# Fitting an antibody to a hydrophobic patch on an SsgA family protein

The surface this antibody Fv covers is a stretch of strands and loops, rich in aromatic and aliphatic side chains, on an SsgA family sporulation and cell division regulator from Streptomycetaceae. All structures and binding effects described here are computed, and none is measured.

Target sequence: MRQSTLALRITYRVSFSFSLRLNCELSYRTDDPLAVTLLIGRTGLRPVRWVFGRDLLAEGMAARCGDGEVVIWPSRADGDGPAHFCLRIGDARTALFEIPAAPVAAWLDGTYAMVPRGTELEGADWNRLLQLAE

Starting design: VH: EVQLQQSGPDLVKPGASVKISCKTSGYTFTDYIIHWVKQSHGKSLEWIGGILPLFGDASYNQKFKDKATMTVDKSSSTGYMELRSLTSEDSAVYYCTRSKSAGFDGNVAAYWGQGTLVTVSS VL: DIQMTQTTSSLSASLGDRVTITCSASQGISNVLNWYQQKPDGTVKLLIYYTSNLQSGVPSRFSGSGSGTDYSLTISNLEPEDIATYYCQQGYRSPQTFGGGTKLEIK

Modelled complex:
Amino acid sequence: MRQSTLALRITYRVSFSFSLRLNCELSYRTDDPLAVTLLIGRTGLRPVRWVFGRDLLAEGMAARCGDGEVVIWPSRADGDGPAHFCLRIGDARTALFEIPAAPVAAWLDGTYAMVPRGTELEGADWNRLLQLAE
Amino acid sequence: EVQLQQSGPDLVKPGASVKISCKTSGYTFTDYIIHWVKQSHGKSLEWIGGILPLFGDASYNQKFKDKATMTVDKSSSTGYMELRSLTSEDSAVYYCTRSKSAGFDGNVAAYWGQGTLVTVSS
Amino acid sequence: DIQMTQTTSSLSASLGDRVTITCSASQGISNVLNWYQQKPDGTVKLLIYYTSNLQSGVPSRFSGSGSGTDYSLTISNLEPEDIATYYCQQGYRSPQTFGGGTKLEIK
């Protein structure tokens, strides 16, 4: 099992005039190869954790993508500022995050070097799973 | 019912610090922003900052970034604001407020504490 | 910072009157404008949020309107309990800012 992590500062957009700059961590584990985890408040407190698809993140950074609970789309914070993407979690009471695109893209490339797209289940024990079905 | 009960008035010396408490009840403490507002005598209201107890992170008006520190205690559902290096300009009534939501209405101060008078004198 | 201006600092009116209090912003605030009532004893209540939405428990004689930079609060039938100072607040851009207040007195 291998793990890759990325520490980030992100913006939580609460309302028009209230936002929070939060420290967070993205993580990827080769024993859960389809998913990435976003963790906020990891130090000694009860952290907030979201799990979503690695491919969803990669696709959403290029064009709006997602289902009802997690939606990802590219965005710009300012005209001259670095590129961002937005992450919306939840339905009616959404948490909206603005996340810098460049470090996440580089980190994702690293995760795809560890476990290439479409190979995530090659190490799965299909024979053992089929035996349980008997 | 939602209630915000602030600590009583303080008379303090220049250069000292004061910590104002805002004990909340009647709602889920982590789910709403606590904002702090200053009202100097004969002047308007000024937004100091807001804190979201869920994360414990705060956002400050730049004017107050070096003056105020906001914290929360989740176990007692209480917000705090500490003012440091007090001068006569810090003499004011200070209010805590609860936001209408932690969403798009998060800038709306739906409920207000009774206010805490801080008087800085020698 | 967005400056909020209430040019009328004090206003006198008779019971039963229709009273309008105005508030202007130094730039457009996209209707993200709230109104608060501060009683003489210092208690503060939300009246109107986002220009025209009446907060729960606030009497229907209170209403708000406006757009762009110009906003108003109207009290349609002035009552003795309406003796207070009224503040507008923009929540469109950080830092949130308040108007200077309009003190309402009854003749």

Numbering runs sequentially along each chain, without a standard antibody scheme. Binder residues carry VH or VL, and unprefixed residues belong to the target. The patch includes Y12, V14, F18, L20, L22, I40 and V48 on strands, and F16 and S17 in a loop. Each mutant is made from, and compared with, the baseline, meaning the best design so far.

## VH F55→Y

VH F55, in CDR-H2, rests against Y12, L22, I40 and V48. I'm curious: does VH F55→Y hold the target more firmly than the baseline?

Prediction: No, less firmly.

Tyrosine keeps the same neighbours, and VH F104 picks up L96. The added hydroxyl probably pays to shed water in a greasy site without finding a compensating partner. The baseline stands.

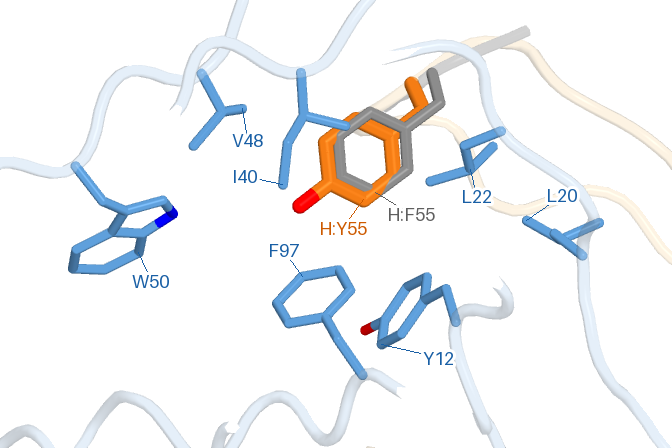
VH F55→Y near Y12, L22, I40 and V48, with the old side chain gray, the new one orange and target residues blue. Here and below, any dashes link polar atoms that lie close in one sampled model; the text goes by what most predictions agree on, which may be fewer bonds.

## VH S59→P

VH S59 lies against F18 and hydrogen-bonds to the backbone of S19. May I ask whether the VH S59→P mutant binds less or more avidly?

Prediction: Less avidly.

The mutant has no reliable modelled pose, so its contacts are unknown. Proline cannot donate a hydrogen bond and constrains the backbone, either of which could matter. Serine stays.

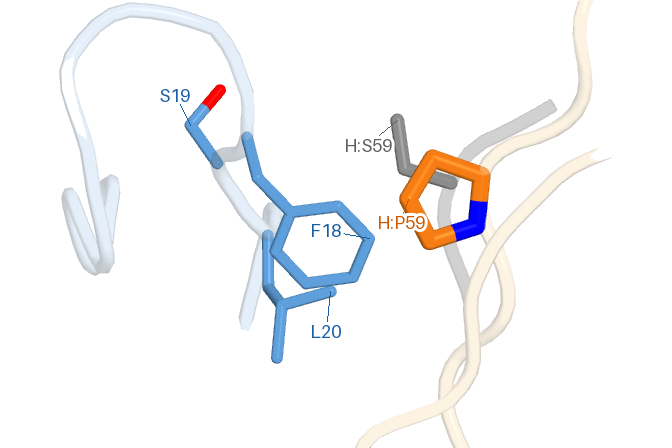
VH S59→P beside F18, S19 and L20.

## VH L54→F

VH L54, in CDR-H2, makes no consistent contact with the target. Is binding lower or higher after VH L54→F?

Prediction: Higher.

The ring reaches V48. Elsewhere VL S94 meets S17, while VH D57 loses L20. The larger side chain seems to cover hydrophobic surface that leucine leaves exposed. This mutant becomes the baseline.

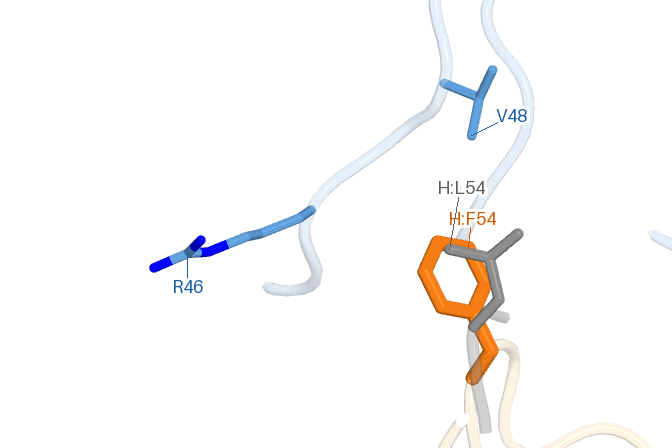
VH L54→F near R46 and V48.

## VH G56→D + A102→P

VH G56 only grazes R42, and VH A102, in CDR-H3, brushes Y12 and V14. Might VH G56→D + A102→P be expected to bind more poorly?

Prediction: No; it should bind better.

The new residues remain marginal, aspartate near T43 and proline near V14 and R93. Other contacts appear, however: VH I33 with V14, VH F54 with R42, and VH F55 with L20. Proline may steady its loop, and aspartate may suit the positive charge around R42, but neither can be credited alone. Both enter the baseline.

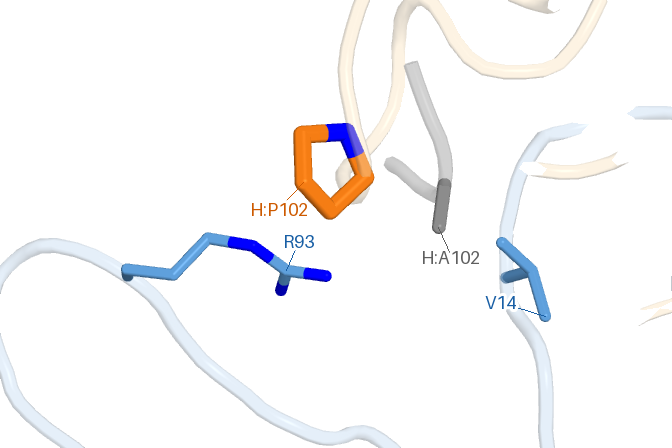
VH A102→P with V14 and R93.

## VH F54→L

VH F54 now lies against both R42 and V48. Does VH F54→L leave the target bound more firmly?

Prediction: No, far less firmly.

Leucine again finds no lasting contact. VH F55 also loses L20 and R42, although VH L52 gains Y12. This reversal isolates the value of phenylalanine, whose ring appears both to engage the target and to help seat its neighbour. The baseline keeps it.

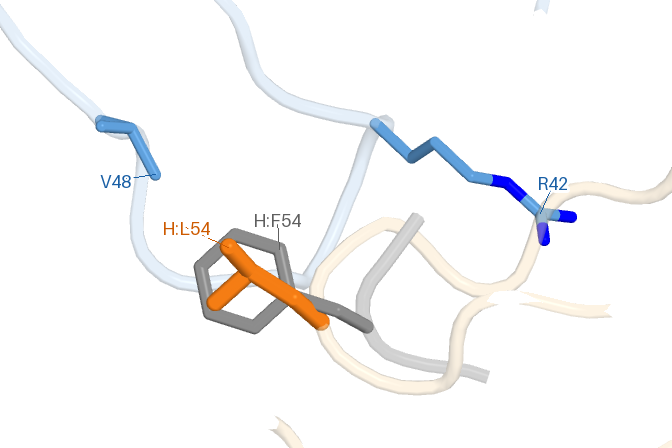
VH F54→L beside R42 and V48.

## VH D57→V + N107→D

VH D57 sits against L20 and L22, while VH N107, in CDR-H3, skims S15 and S17. Would you say VH D57→V + N107→D binds less or more avidly?

Prediction: More avidly.

Valine meets the same leucines, and the new aspartate settles against S15. VH F55 gives up L20, and VL S94 gives up S17. Replacing a charge beside leucines with a hydrocarbon plausibly eases burial, though the substitutions are not tested separately. Both are carried forward.

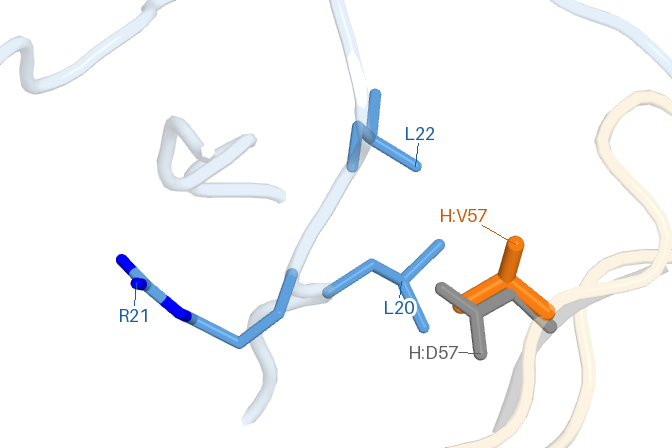
VH D57→V near L20, R21 and L22.

## VH G103→H

VH G103, in CDR-H3, has only a glancing contact with V14. Is binding lower or higher after VH G103→H?

Prediction: Neither; essentially the same.

Histidine leans on R93 and hydrogen-bonds to the backbone of T94. These additions may merely repay the cost of ordering and desolvating a polar side chain. The baseline is unchanged.

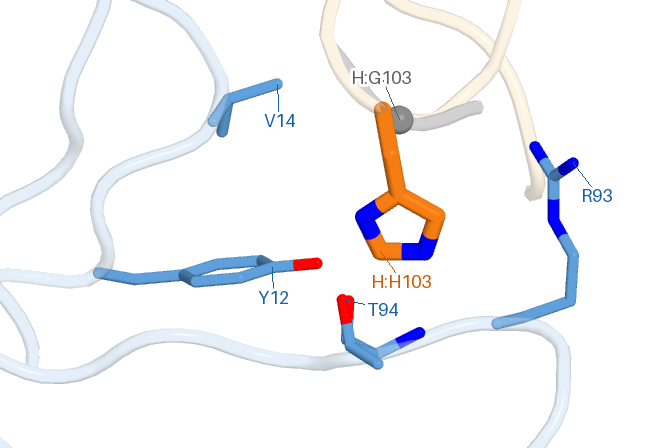
VH G103→H among Y12, V14, R93 and T94.

## VH S101→T

VH S101, in the same loop, has no regular partner on the target. Might VH S101→T bind more poorly?

Prediction: No; binding should be similar.

Threonine finds no partner either, so its extra methyl group presumably has little to act on. Serine remains.

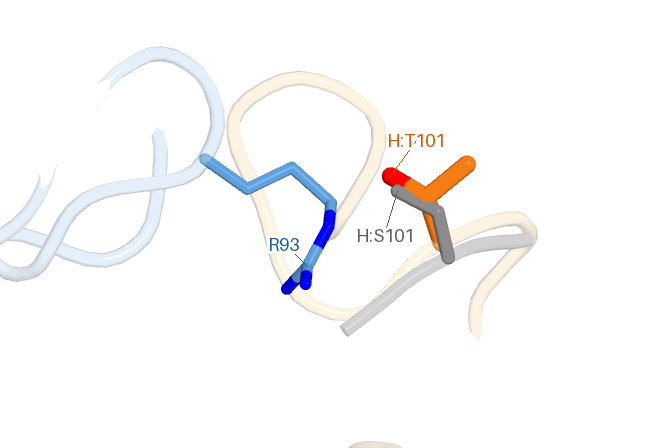
VH S101→T with R93.

## VH P102→W

VH P102 lightly brushes Y12, V14 and R93. I would welcome your view: does VH P102→W grip the target more firmly?

Prediction: No, about as firmly.

Tryptophan contacts Y12 and R93 and hydrogen-bonds to Y12. Meanwhile VH I33 loses V14, VH D107 loses S15, and VH K74 comes close to the similarly charged R42. Gains and losses seem to cancel, and proline stays.

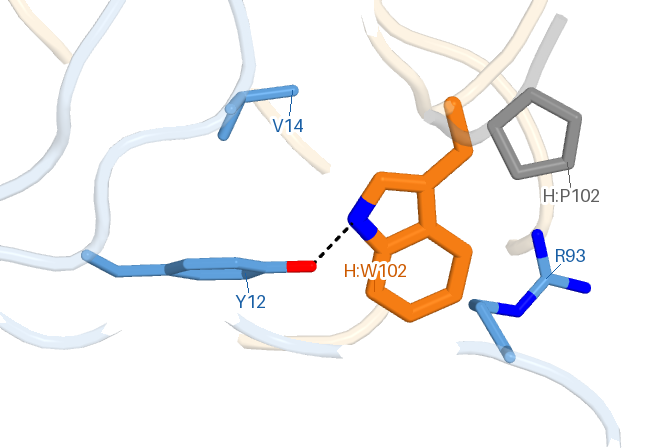
VH P102→W near Y12, V14 and R93.

## VH G106→V

VH G106, also in CDR-H3, just reaches V14 and S15. Can you tell me whether VH G106→V binds less or more avidly?

Prediction: About equally avidly.

Valine nestles against V14 and F18, and VL S94 regains S17. But VH I33 loses V14, VH D107 loses S15, and VL G91 loses its backbone-to-backbone hydrogen bond with S17. The added bulk apparently trades one set of interactions for another. The baseline holds.

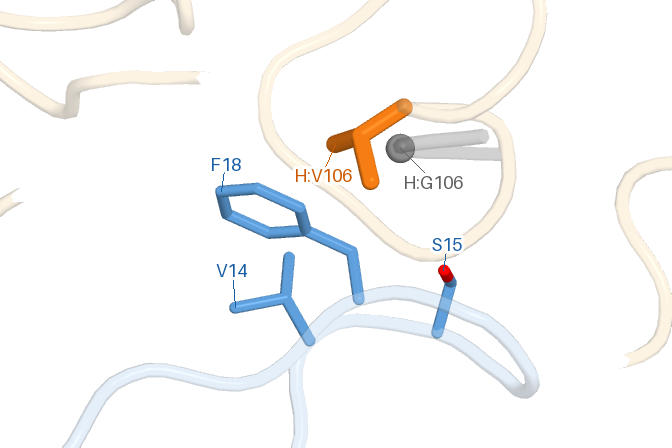
VH G106→V beside V14, S15 and F18.

## VH G50→S + L52→F

VH G50 grazes F18, and VH L52 rests on L20. Is binding lower or higher after VH G50→S + L52→F?

Prediction: Much lower.

Serine presses against F18, and phenylalanine meets Y12 and L20. Yet VH H35 loses F18, and the hydrogen bond from VH S59 to S19 disappears. Crowding around F18 is a reasonable inference, though either substitution could be responsible. Neither is kept.

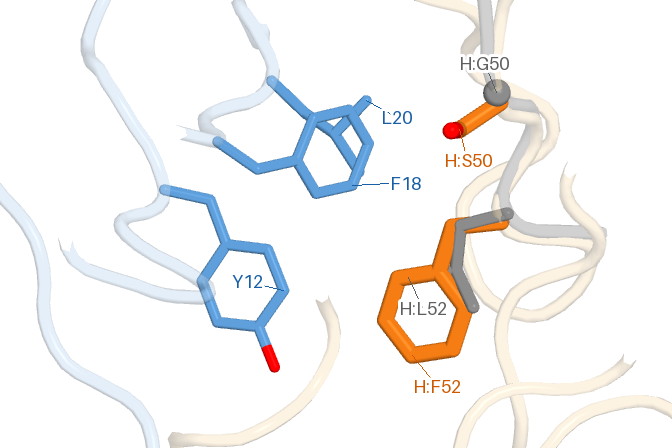
VH G50→S + L52→F with Y12, F18 and L20.

## VH F54→R + F55→Y

VH F54 covers R42 and V48, while VH F55 contacts Y12, L22, I40, R42 and V48. Might VH F54→R + F55→Y bind more poorly?

Prediction: Yes, far poorer binding is expected.

Arginine makes no stable contact, and tyrosine loses R42 while keeping the rest. The pair removes a useful ring, puts positive charge near R42 and repeats a tyrosine substitution already unfavorable alone. All may contribute. The baseline stands.

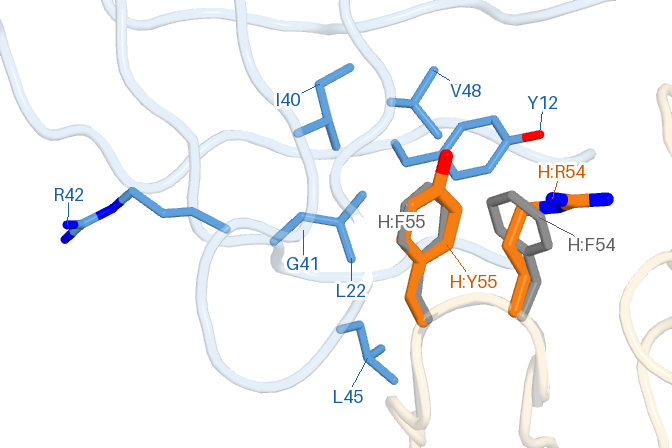
VH F54→R + F55→Y near Y12, L22, I40, R42 and V48.

## VH D56→E + VL R93→K

VH D56 skims T43, and VL R93, in CDR-L3, skims S17. Does VH D56→E + VL R93→K leave the target bound more firmly?

Prediction: No, about as firmly.

Both new residues keep the same faint contacts and the same charges, which probably explains the indifference. Neither is adopted.

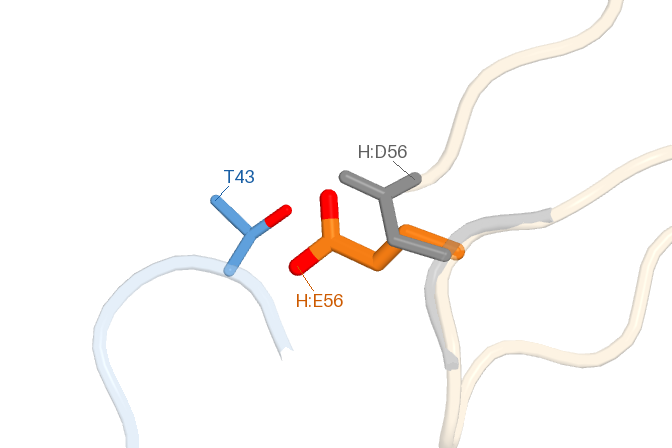
VH D56→E beside T43.

## VH G50→T + F54→Y

VH G50 sits at the fringe of F18, and VH F54 lies on R42 and V48. May I ask whether VH G50→T + F54→Y binds less or more avidly?

Prediction: Far less avidly.

Threonine contacts F18, and tyrosine keeps V48 but loses R42. VL Y50 gains F16, while VH I33 loses F18 and VH S59 loses its hydrogen bond to S19. That bond vanishes in both mutants that enlarge VH G50, suggesting that the position needs to stay small, but each includes another substitution. The baseline is retained.

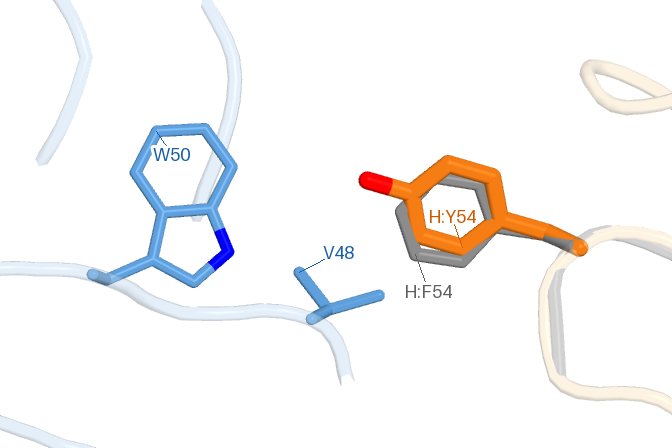
VH F54→Y near V48 and W50, with the old binder laid onto the new pose.

## What this target wants from a binder

The best design carries VH L54→F + G56→D + D57→V + A102→P + N107→D. It is predicted to bind far better than the starting design, with a confidently modelled interface.

Final design: VH: EVQLQQSGPDLVKPGASVKISCKTSGYTFTDYIIHWVKQSHGKSLEWIGGILPFFDVASYNQKFKDKATMTVDKSSSTGYMELRSLTSEDSAVYYCTRSKSPGFDGDVAAYWGQGTLVTVSS VL: DIQMTQTTSSLSASLGDRVTITCSASQGISNVLNWYQQKPDGTVKLLIYYTSNLQSGVPSRFSGSGSGTDYSLTISNLEPEDIATYYCQQGYRSPQTFGGGTKLEIK

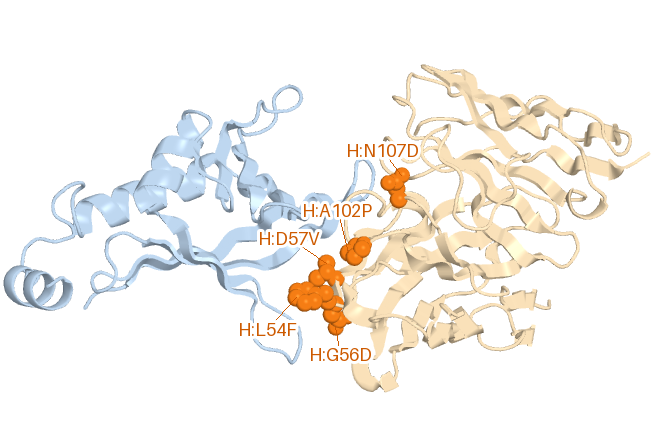
The whole final complex, with the target pale blue, the binder pale orange and side chains that differ from the start as orange spheres.

The predictions favor a hydrophobic CDR-H2. Phenylalanine at VH 54 covers R42 and V48, and phenylalanine at VH 55 fits among Y12, L22, I40, R42 and V48. Aliphatic VH L52 and VH V57 cover L20, with the valine also reaching L22. VH D56, VH V57, VH P102 and VH D107 are supported only in the pairs in which they arrive.

Around F18, the predictions favor preserving VH I33, VH H35 and VH W47, with glycine leaving room at VH 50 and serine at VH 59 bonding to the S19 backbone. In the final model, VL V32 and VL Y92 flank F16, VL G91 hydrogen-bonds to S17, and VH K74 rests against L45.

They disfavor leucine at VH 54, tyrosine at VH 55 and proline at VH 59. Paired substitutions also urge caution with arginine or tyrosine at VH 54 and with extra bulk at VH 50 and VH 52. The larger side chains tried in CDR-H3 at VH 102, 103 and 106 add contacts without a clear predicted gain, so judge each new contact together with what it costs.